The starting design is a 94-residue minibinder set against a PaaI family thioesterase from an unclassified Quinella, which it meets mainly through its first helix and third strand. The structures and binding effects described here are computed predictions, not experimental findings.

Target sequence: MADSGDDYCFACGEKNPIGLRLKFDFEGDRLTAQKTLPREFEGYAGAAHGGIVATMLDESMCKFIDAKYHESAVTGRLEIRYKFPTPIAQPLKISAWQESQRRNIITMHATIQTADGVITAEAAAKFAVVALS

Starting design: GIEVEAELDEEERRITIRVTLPENMIHYLGLLFQQGLQVDEADEYIEAQRNPDGTITVTMEYDFSESDVSDEELREIYEEEVREFRELAALLEQ

The two are predicted to dock like this:
Amino acid sequence: MADSGDDYCFACGEKNPIGLRLKFDFEGDRLTAQKTLPREFEGYAGAAHGGIVATMLDESMCKFIDAKYHESAVTGRLEIRYKFPTPIAQPLKISAWQESQRRNIITMHATIQTADGVITAEAAAKFAVVALS
Amino acid sequence: GIEVEAELDEEERRITIRVTLPENMIHYLGLLFQQGLQVDEADEYIEAQRNPDGTITVTMEYDFSESDVSDEELREIYEEEVREFRELAALLEQ
Repeated sequence: MADSGDDYCFACGEKNPIGLRLKFDFEGDRLTAQKTLPREFEGYAGAAHGGIVATMLDESMCKFIDAKYHESAVTGRLEIRYKFPTPIAQPLKISAWQESQRRNIITMHATIQTADGVITAEAAAKFAVVALS
Repeated sequence: GIEVEAELDEEERRITIRVTLPENMIHYLGLLFQQGLQVDEADEYIEAQRNPDGTITVTMEYDFSESDVSDEELREIYEEEVREFRELAALLEQ
């Protein structure tokens, strides 16, 4: 597959040398990615920095909209609950799904969970599809 | 440059902001949409349309008809949102 010139995104870009390189696929109605974070993404010892957790949650919701609507989307507000430390060096599953849509405003949710099924963080946001008519 | 037009309809409890971009600034569209999602108290509506002359107008509409914000709070939100869009426009024109 040909690589695009836009693959420098911190969250999903293949060419970003310090990026997360998240890869998403649908599992039913949820868009998911698997990721084991190396220690370079630590906040406190053994736990991912909260900003990295937020990046993964935000990107999963954006990618859901891109995959379903084939358009970019943005949010101005992101609500996150950090329920438990998100571990480094362990497999994580990031999931995003749509709750509702009102015109081009889409309400999204996302979670991060460990292999044991423990949800360590969850997010909600309203996204606007950036479209030009 | 970038033009910002704004209206507060106190009877309908609605704020409308229109930002018009030159065609060569279309890559800023996402930033305008992001700024337009800052009013949690309202039902937010945002759209972008290309004009016949090639410019792009982004219209933000904030409906407070079901909100419990006071008339004074509504005016404050209006003034702050207009100020923020004008500040964003100035930053993008640098």

On the binder's helix, Leu29, Phe33, Gln34 and Leu37 cover a patch formed by target Val74, Thr75 and Ala128 through Val130. The strand runs from target Arg102, which pairs with binder Asp43, to target Ser133, which hydrogen-bonds to the backbone of binder Ala48. Each mutant is compared with the reference, the best design so far, and edits carry forward only when a mutant takes over that role.

The first mutant is Val39→Ile + Ile46→Tyr. Val39 grazes target Arg77, while the Ile46 backbone hydrogen-bonds to target Asn104. The result is a predicted loss. Tyr46 keeps that bond and reaches target Ile105 and Ala128, but the binder's helix loses contact with target Val74 and Val129, so the larger ring may be nudging it aside.

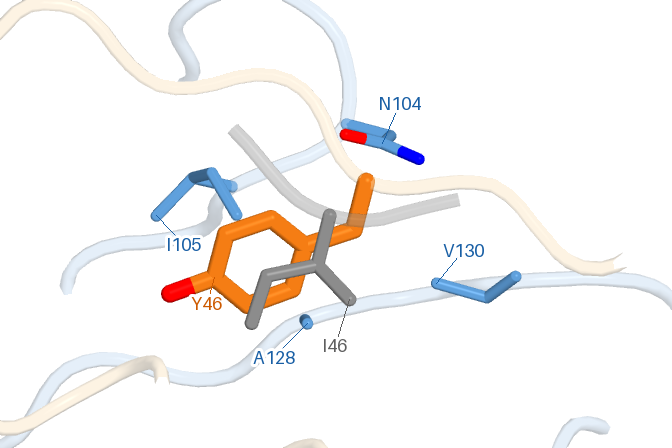
Ile46→Tyr, with the old side chain in gray, the new one in orange, and target Asn104, Ile105, Ala128 and Val130 in blue. Throughout, dashed lines are the polar contacts of just the one model drawn; the discussion ignores those that don't recur across predictions.

In Phe33→Ile + Glu44→Leu + Gln49→Lys, the outgoing phenylalanine rests on target Val129 and Val130, the glutamate forms a salt bridge with target Arg77, and the glutamine skims the target's C-terminus. Predicted binding is improved, and this becomes the reference. Ile33 bridges target Val74 and Val130, Leu44 settles against target Ile105, and Lys49 stays peripheral. Matching aliphatic side chains to an aliphatic surface probably outweighs the lost salt bridge, though no edit is isolated.

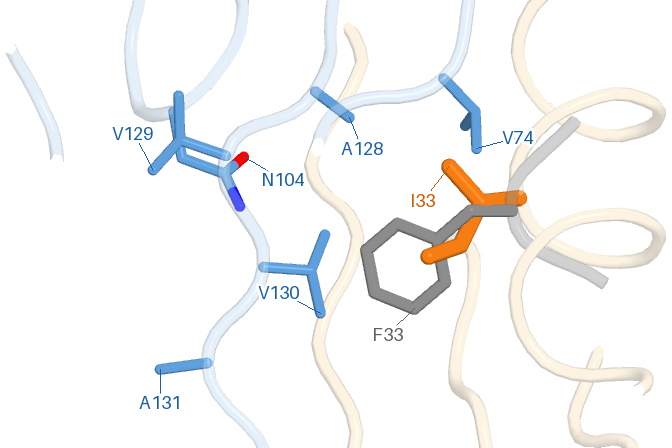
Phe33→Ile beside target Val74, Val129 and Val130.

Next comes Ile26→Val + Gln38→Phe + Ile46→Val. Ile26 brushes target Leu132, Gln38 hydrogen-bonds to the backbone of target Gly76, and Ile46 now also leans on target Val130. The mutant comes out far behind in the prediction. Both valines keep their predecessors' contacts, but Phe38 can only lie against Gly76, making the missing hydrogen bond a plausible cause.

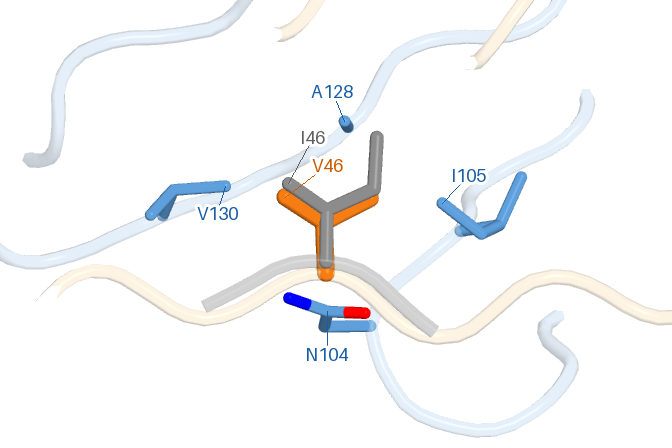
Ile46→Val with target Asn104, Ile105, Ala128 and Val130.

Leu44→Ala + Tyr45→Val + Ile46→His rewrites neighbouring strand residues that touch target Ile105, Arg103 and Asn104, and Val130, respectively. The modelled interface deteriorates severely. No reliable binding arrangement emerges, perhaps because so much nonpolar surface disappears at once.

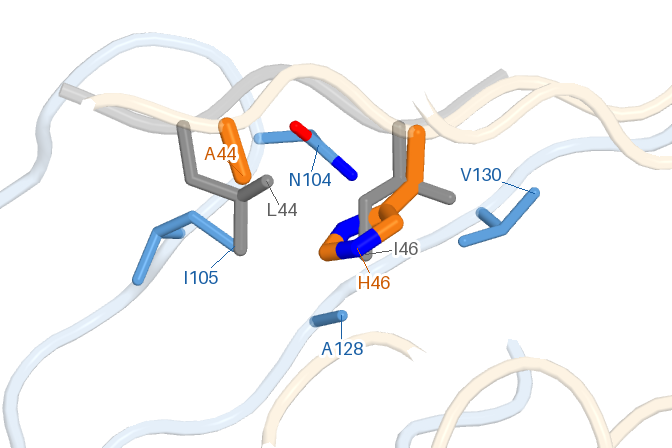
Ile46→His and Leu44→Ala near target Asn104, Ile105 and Val130.

Gly30→Ala + Leu37→Thr + Gln38→Gly works on the helix. Gly30 is just within reach of target Val74, Leu37 covers target Gly76 and Ala128, and Gln38 bonds to the Gly76 backbone. A large predicted loss follows. Thr37 picks up a hydrogen bond to that backbone, but this apparently cannot make up for removing both the leucine's bulk and the glutamine side chain.

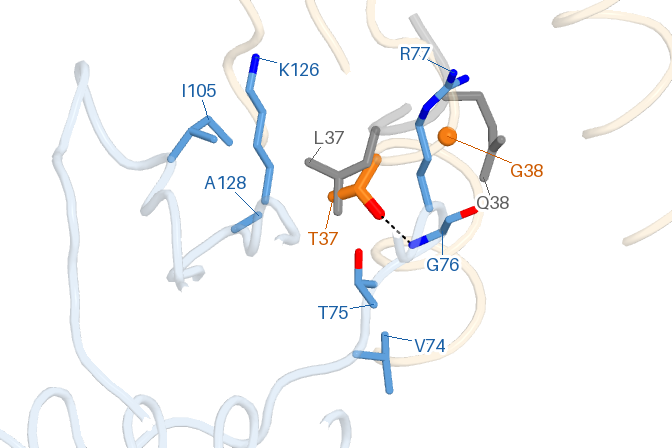
Leu37→Thr and Gln38→Gly near target Gly76, Arg77 and Ala128.

Asp68→Gly + Leu91→Phe changes a loop residue and one in the second helix, neither in steady contact with the target. This mutant comes out ahead in the prediction and is the new reference. The replacements stay clear of the target too, so contacts do not explain the gain.

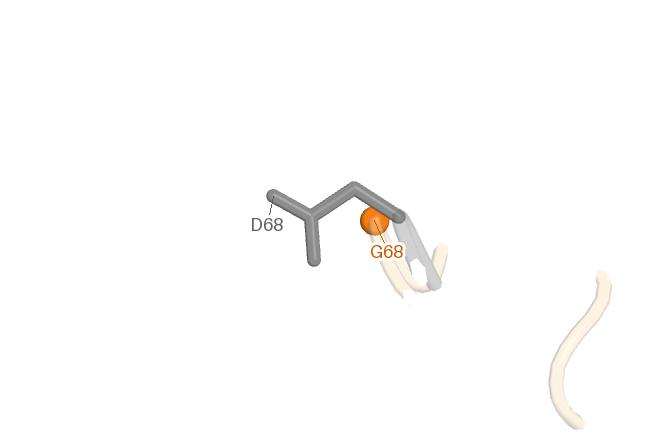
Asp68→Gly, with no target residue near enough to draw.

With Leu29→Trp + Leu37→Glu + Asp43→Pro, Leu29 has no lasting contact in the current reference, Leu37 lies on target Gly76 and Phe127, and Asp43 pairs with target Arg102. The design is much less likely to bind, by the model. It cannot be placed with confidence. A charge in a nonpolar contact, or a proline that removes a salt bridge and constrains the strand, could be responsible.

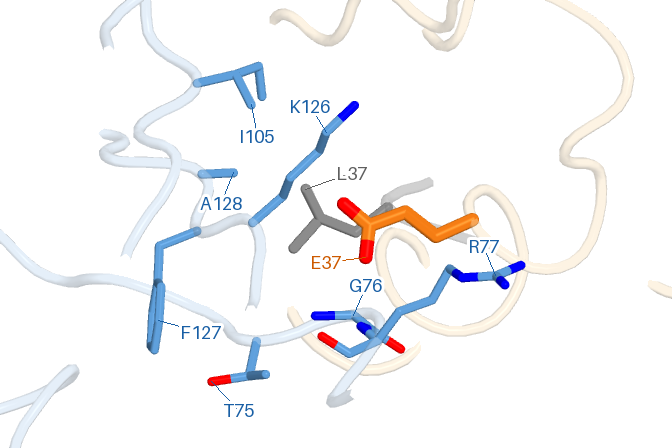
Leu37→Glu among target Gly76, Arg77, Lys126 and Phe127.

Gly36→Ala + Leu74→Ile + Glu81→Gln alters binder positions in both helices, none holding a steady target contact. The modelled interface improves, and these edits join the reference. The new residues do not engage the target either. Alanine favors a helix more than glycine does and may steady the binding helix, but that is only an inference.

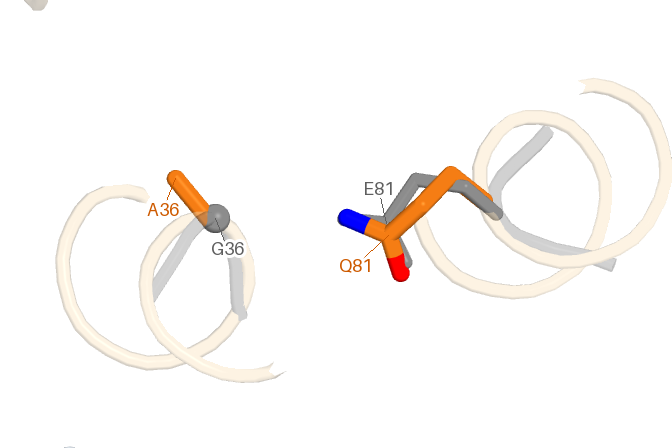
Gly36→Ala and Glu81→Gln, with no target residue close enough to show.

Asp40→Tyr + Asp43→Asn + Glu66→Tyr replaces acidic residues: Asp40 currently pairs with target Lys126, and the others with target Arg102. Predicted binding is reduced. Tyr40 lies against target Arg77 and Lys126 and bonds to the lysine's backbone, Asn43 still touches Arg102, and Tyr66 only grazes it. The salt bridges are gone, which suggests this basic surface prefers opposite charges to neutral contact.

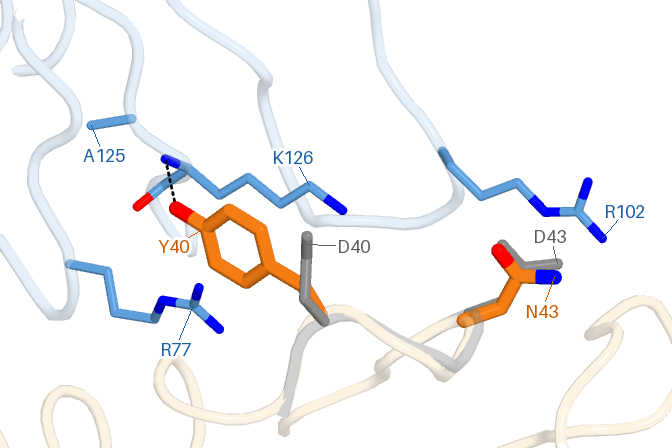
Asp40→Tyr and Asp43→Asn with target Arg77, Arg102 and Lys126.

In Gln38→Glu + Tyr45→Arg + Ile46→Trp, the original residues bond to target Gly76 and Arg77, lie along target Arg103 and Asn104, and touch target Asn104 and Val130, respectively. The prediction puts this mutant far behind. Its position on the target is unresolved. Glutamate lacks glutamine's side-chain hydrogen-bond donor, arginine could repel Arg103, and tryptophan may be too large.

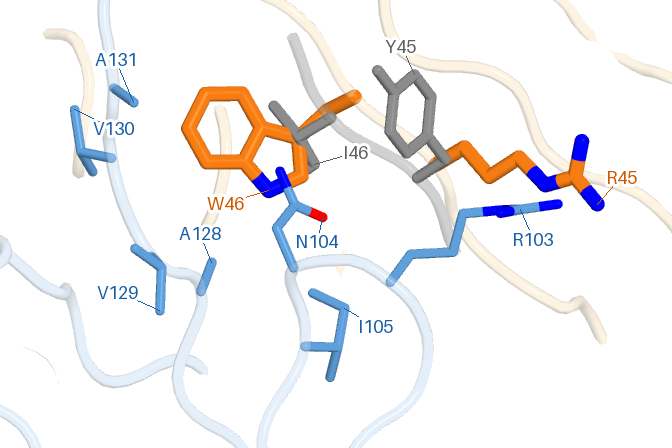
Ile46→Trp and Tyr45→Arg near target Arg103, Asn104 and Val130.

Ala48→Phe + Lys49→Arg + Ile56→Glu surrounds the target's tail. Ala48 and Ile56 touch target Leu132, Ala48 shares a backbone hydrogen bond with target Ser133, and Lys49 skims both. Predicted binding falls sharply. The model finds no convincing complex, possibly because a bulky ring and a charge spoil the leucine's nonpolar seat.

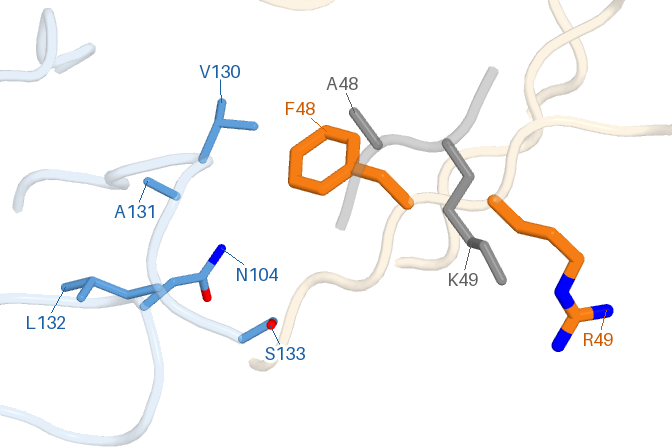
Ala48→Phe and Lys49→Arg beside target Val130, Leu132 and Ser133.

For Leu37→Val + Glu47→Pro + Glu61→Ala, Leu37 now rests on target Gly76 and Lys126, Glu47 brushes target Val130, and Glu61 pairs with target Arg103. The predicted loss is large. With no trustworthy placement to inspect, the shorter side chain, the mid-strand proline and the missing charge all remain suspects.

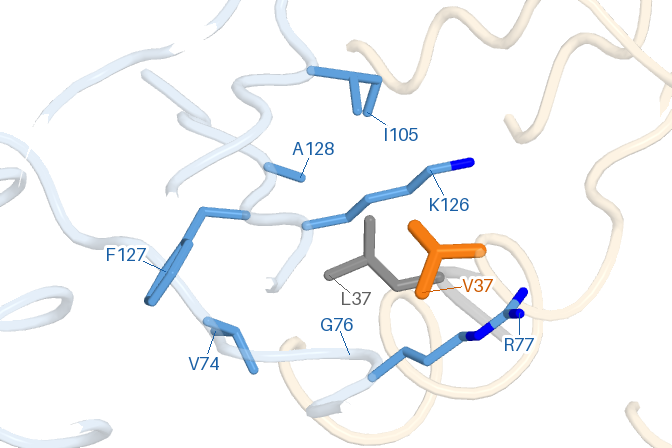
Leu37→Val near target Gly76, Lys126 and Phe127.

Gln34→Lys + Ile46→Asn + Glu66→Asp removes a glutamine that touches target Val74 and bonds to the Thr75 backbone, the isoleucine on target Val130, and a partner of target Arg102. The modelled interface deteriorates badly. Lys34 makes contact without the hydrogen bond, Asn46 adds a bond to target Asn104 but leaves Val130, and Asp66 forms no salt bridge. The extra polar bond seems poor compensation.

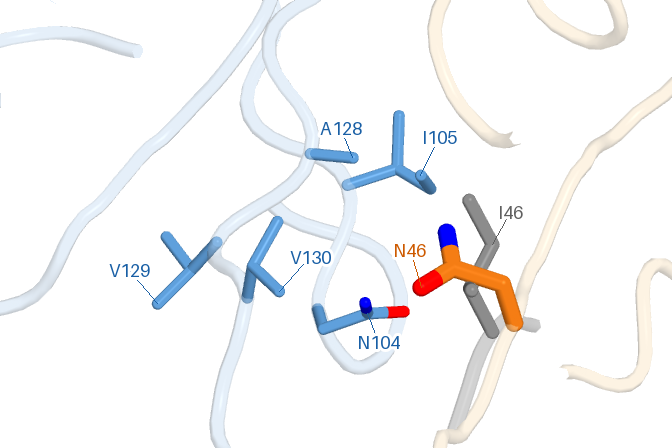
Ile46→Asn with target Asn104, Ile105 and Val130.

Tyr45→Trp + Arg50→Tyr + Asp63→Tyr changes residues that lie on target Arg103 and Asn104, rest against target Leu132, and graze Arg103, respectively. By the model, this design is less likely to bind. Trp45 and Tyr50 preserve the old contacts, and Tyr63 moves onto Arg103. Binder Glu61 loses its salt bridge to that arginine, perhaps crowded out by the rings.

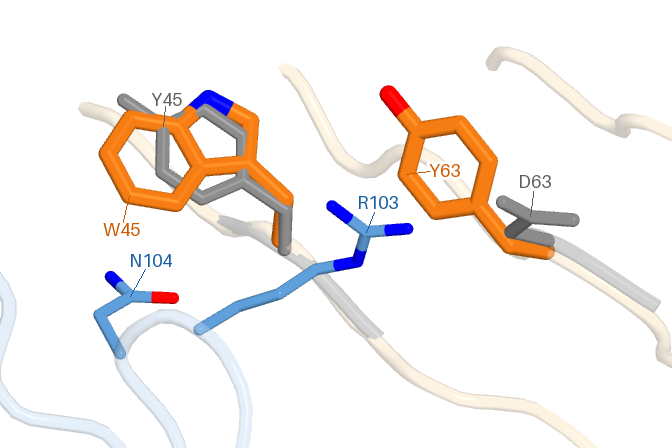
Tyr45→Trp and Asp63→Tyr beside target Arg103 and Asn104.

Leu44→Ala + Tyr45→Ala trims the side chains on target Ile105 and on target Arg103 and Asn104. It comes out behind in the prediction. Ala44 makes only glancing contact and Ala45 retains just Arg103, so lost coverage is the likely cost. The earlier mutant containing Ala44 fared worse, hinting that its Val45 or His46 added harm, although the reference has since changed.

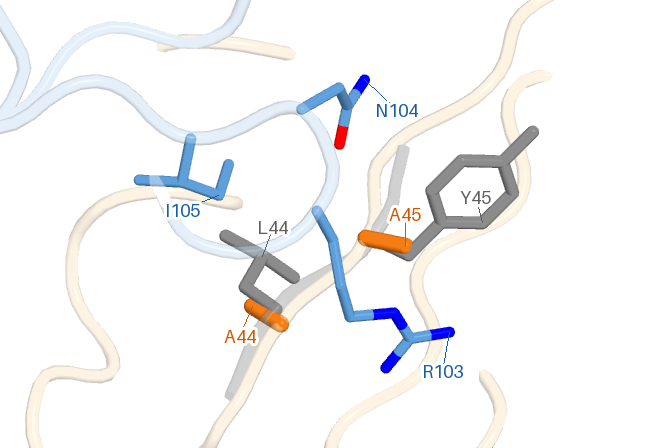
Leu44→Ala and Tyr45→Ala with target Arg103, Asn104 and Ile105.

Leu37→Ile + Ala48→Met revisits the leucine on target Gly76 and Lys126 and the alanine at target Leu132 and Ser133. Predicted binding is greatly reduced. Ile37 keeps the same partners, and Met48 even adds target Val130, so the contacts do not account for the drop. Side-chain shape may matter at either position.

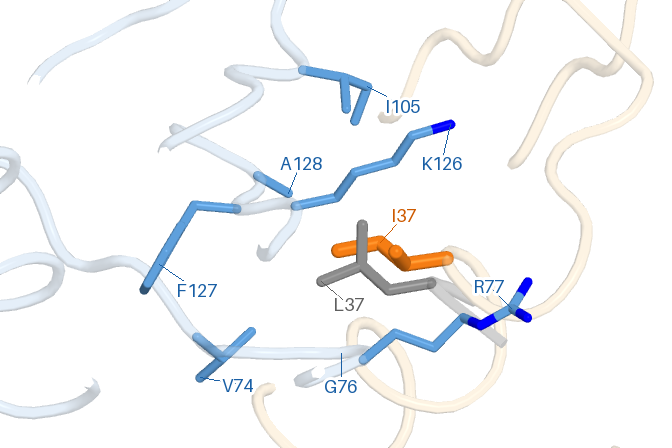
Leu37→Ile among target Gly76, Lys126 and Phe127.

Ala48→Phe + Glu61→Gln + Asp63→Lys combines that same alanine with the acid paired to target Arg103 and another that grazes it. This brings a large predicted loss. No dependable complex forms, plausibly because the ring crowds the target's tail while the surface facing Arg103 turns positive.

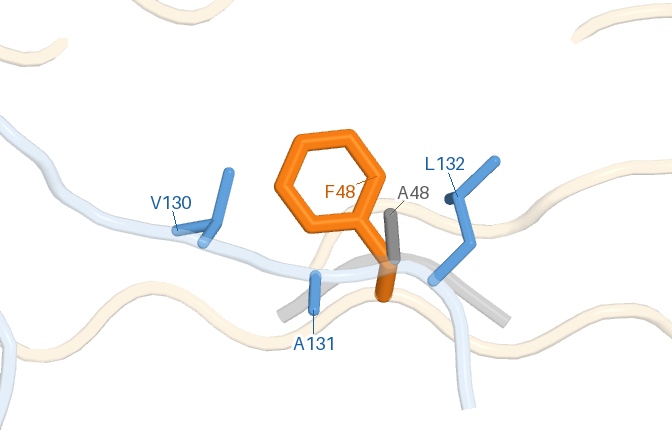
Ala48→Phe near target Val130, Ala131 and Leu132.

In Asp43→Glu + Ile56→His + Glu61→His, the acids pair with target Arg102 and Arg103, and Ile56 touches target Leu132. The mutant lands far behind in the prediction. Glu43 keeps its salt bridge, but His61 loses steady contact and His56 hardly meets Leu132, which also slips from binder Ala48 and Arg50. The histidines look the likelier cause.

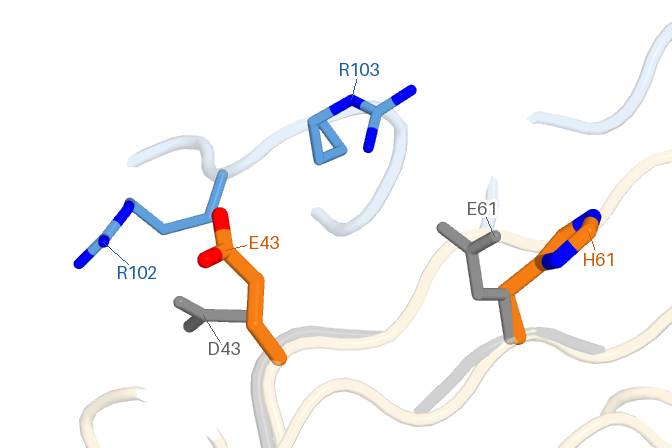
Asp43→Glu and Glu61→His with target Arg102 and Arg103.

The best design overall carries Phe33→Ile + Gly36→Ala + Glu44→Leu + Gln49→Lys + Asp68→Gly + Leu74→Ile + Glu81→Gln + Leu91→Phe. It comes out far ahead of the start in the prediction, with a confidently modelled interface.

Final design: GIEVEAELDEEERRITIRVTLPENMIHYLGLLIQQALQVDEADLYIEAKRNPDGTITVTMEYDFSESGVSDEEIREIYEEQVREFRELAAFLEQ

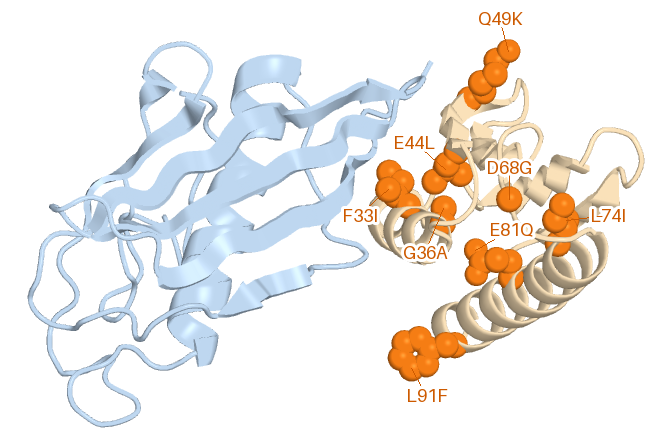
The whole final complex, with the target in pale blue, the binder in pale orange, and side chains that differ from the start as orange spheres.

For this target, the predictions favor an aliphatic center: binder Ile33 on target Val74 and Val130, Leu37 on target Gly76 and Lys126, Leu44 on target Ile105, and Ile46 on target Val130. Target Leu132 is best served by a small Ala48 and a nonpolar Ile56, with binder Ile26 and Arg50 alongside. Around that center, the model favors binder Gln34 and Gln38 for hydrogen bonds to the target's loop backbone, Tyr45 along target Arg103 and Asn104, and backbone bonds from positions 46 and 48 to target Asn104 and Ser133. The basic rim calls for acids: binder Asp40 for target Lys126, Asp43 and Glu66 for target Arg102, and Glu61 for target Arg103.

The predictions argue against neutralizing those acids, putting proline in the binding strand, enlarging Ala48, or replacing Leu37 or Ile46, even with close relatives. Because the edits came in groups, these preferences are patterns rather than isolated effects. Positions away from the interface also deserve attention, since some predicted gains come from residues with no steady target contact.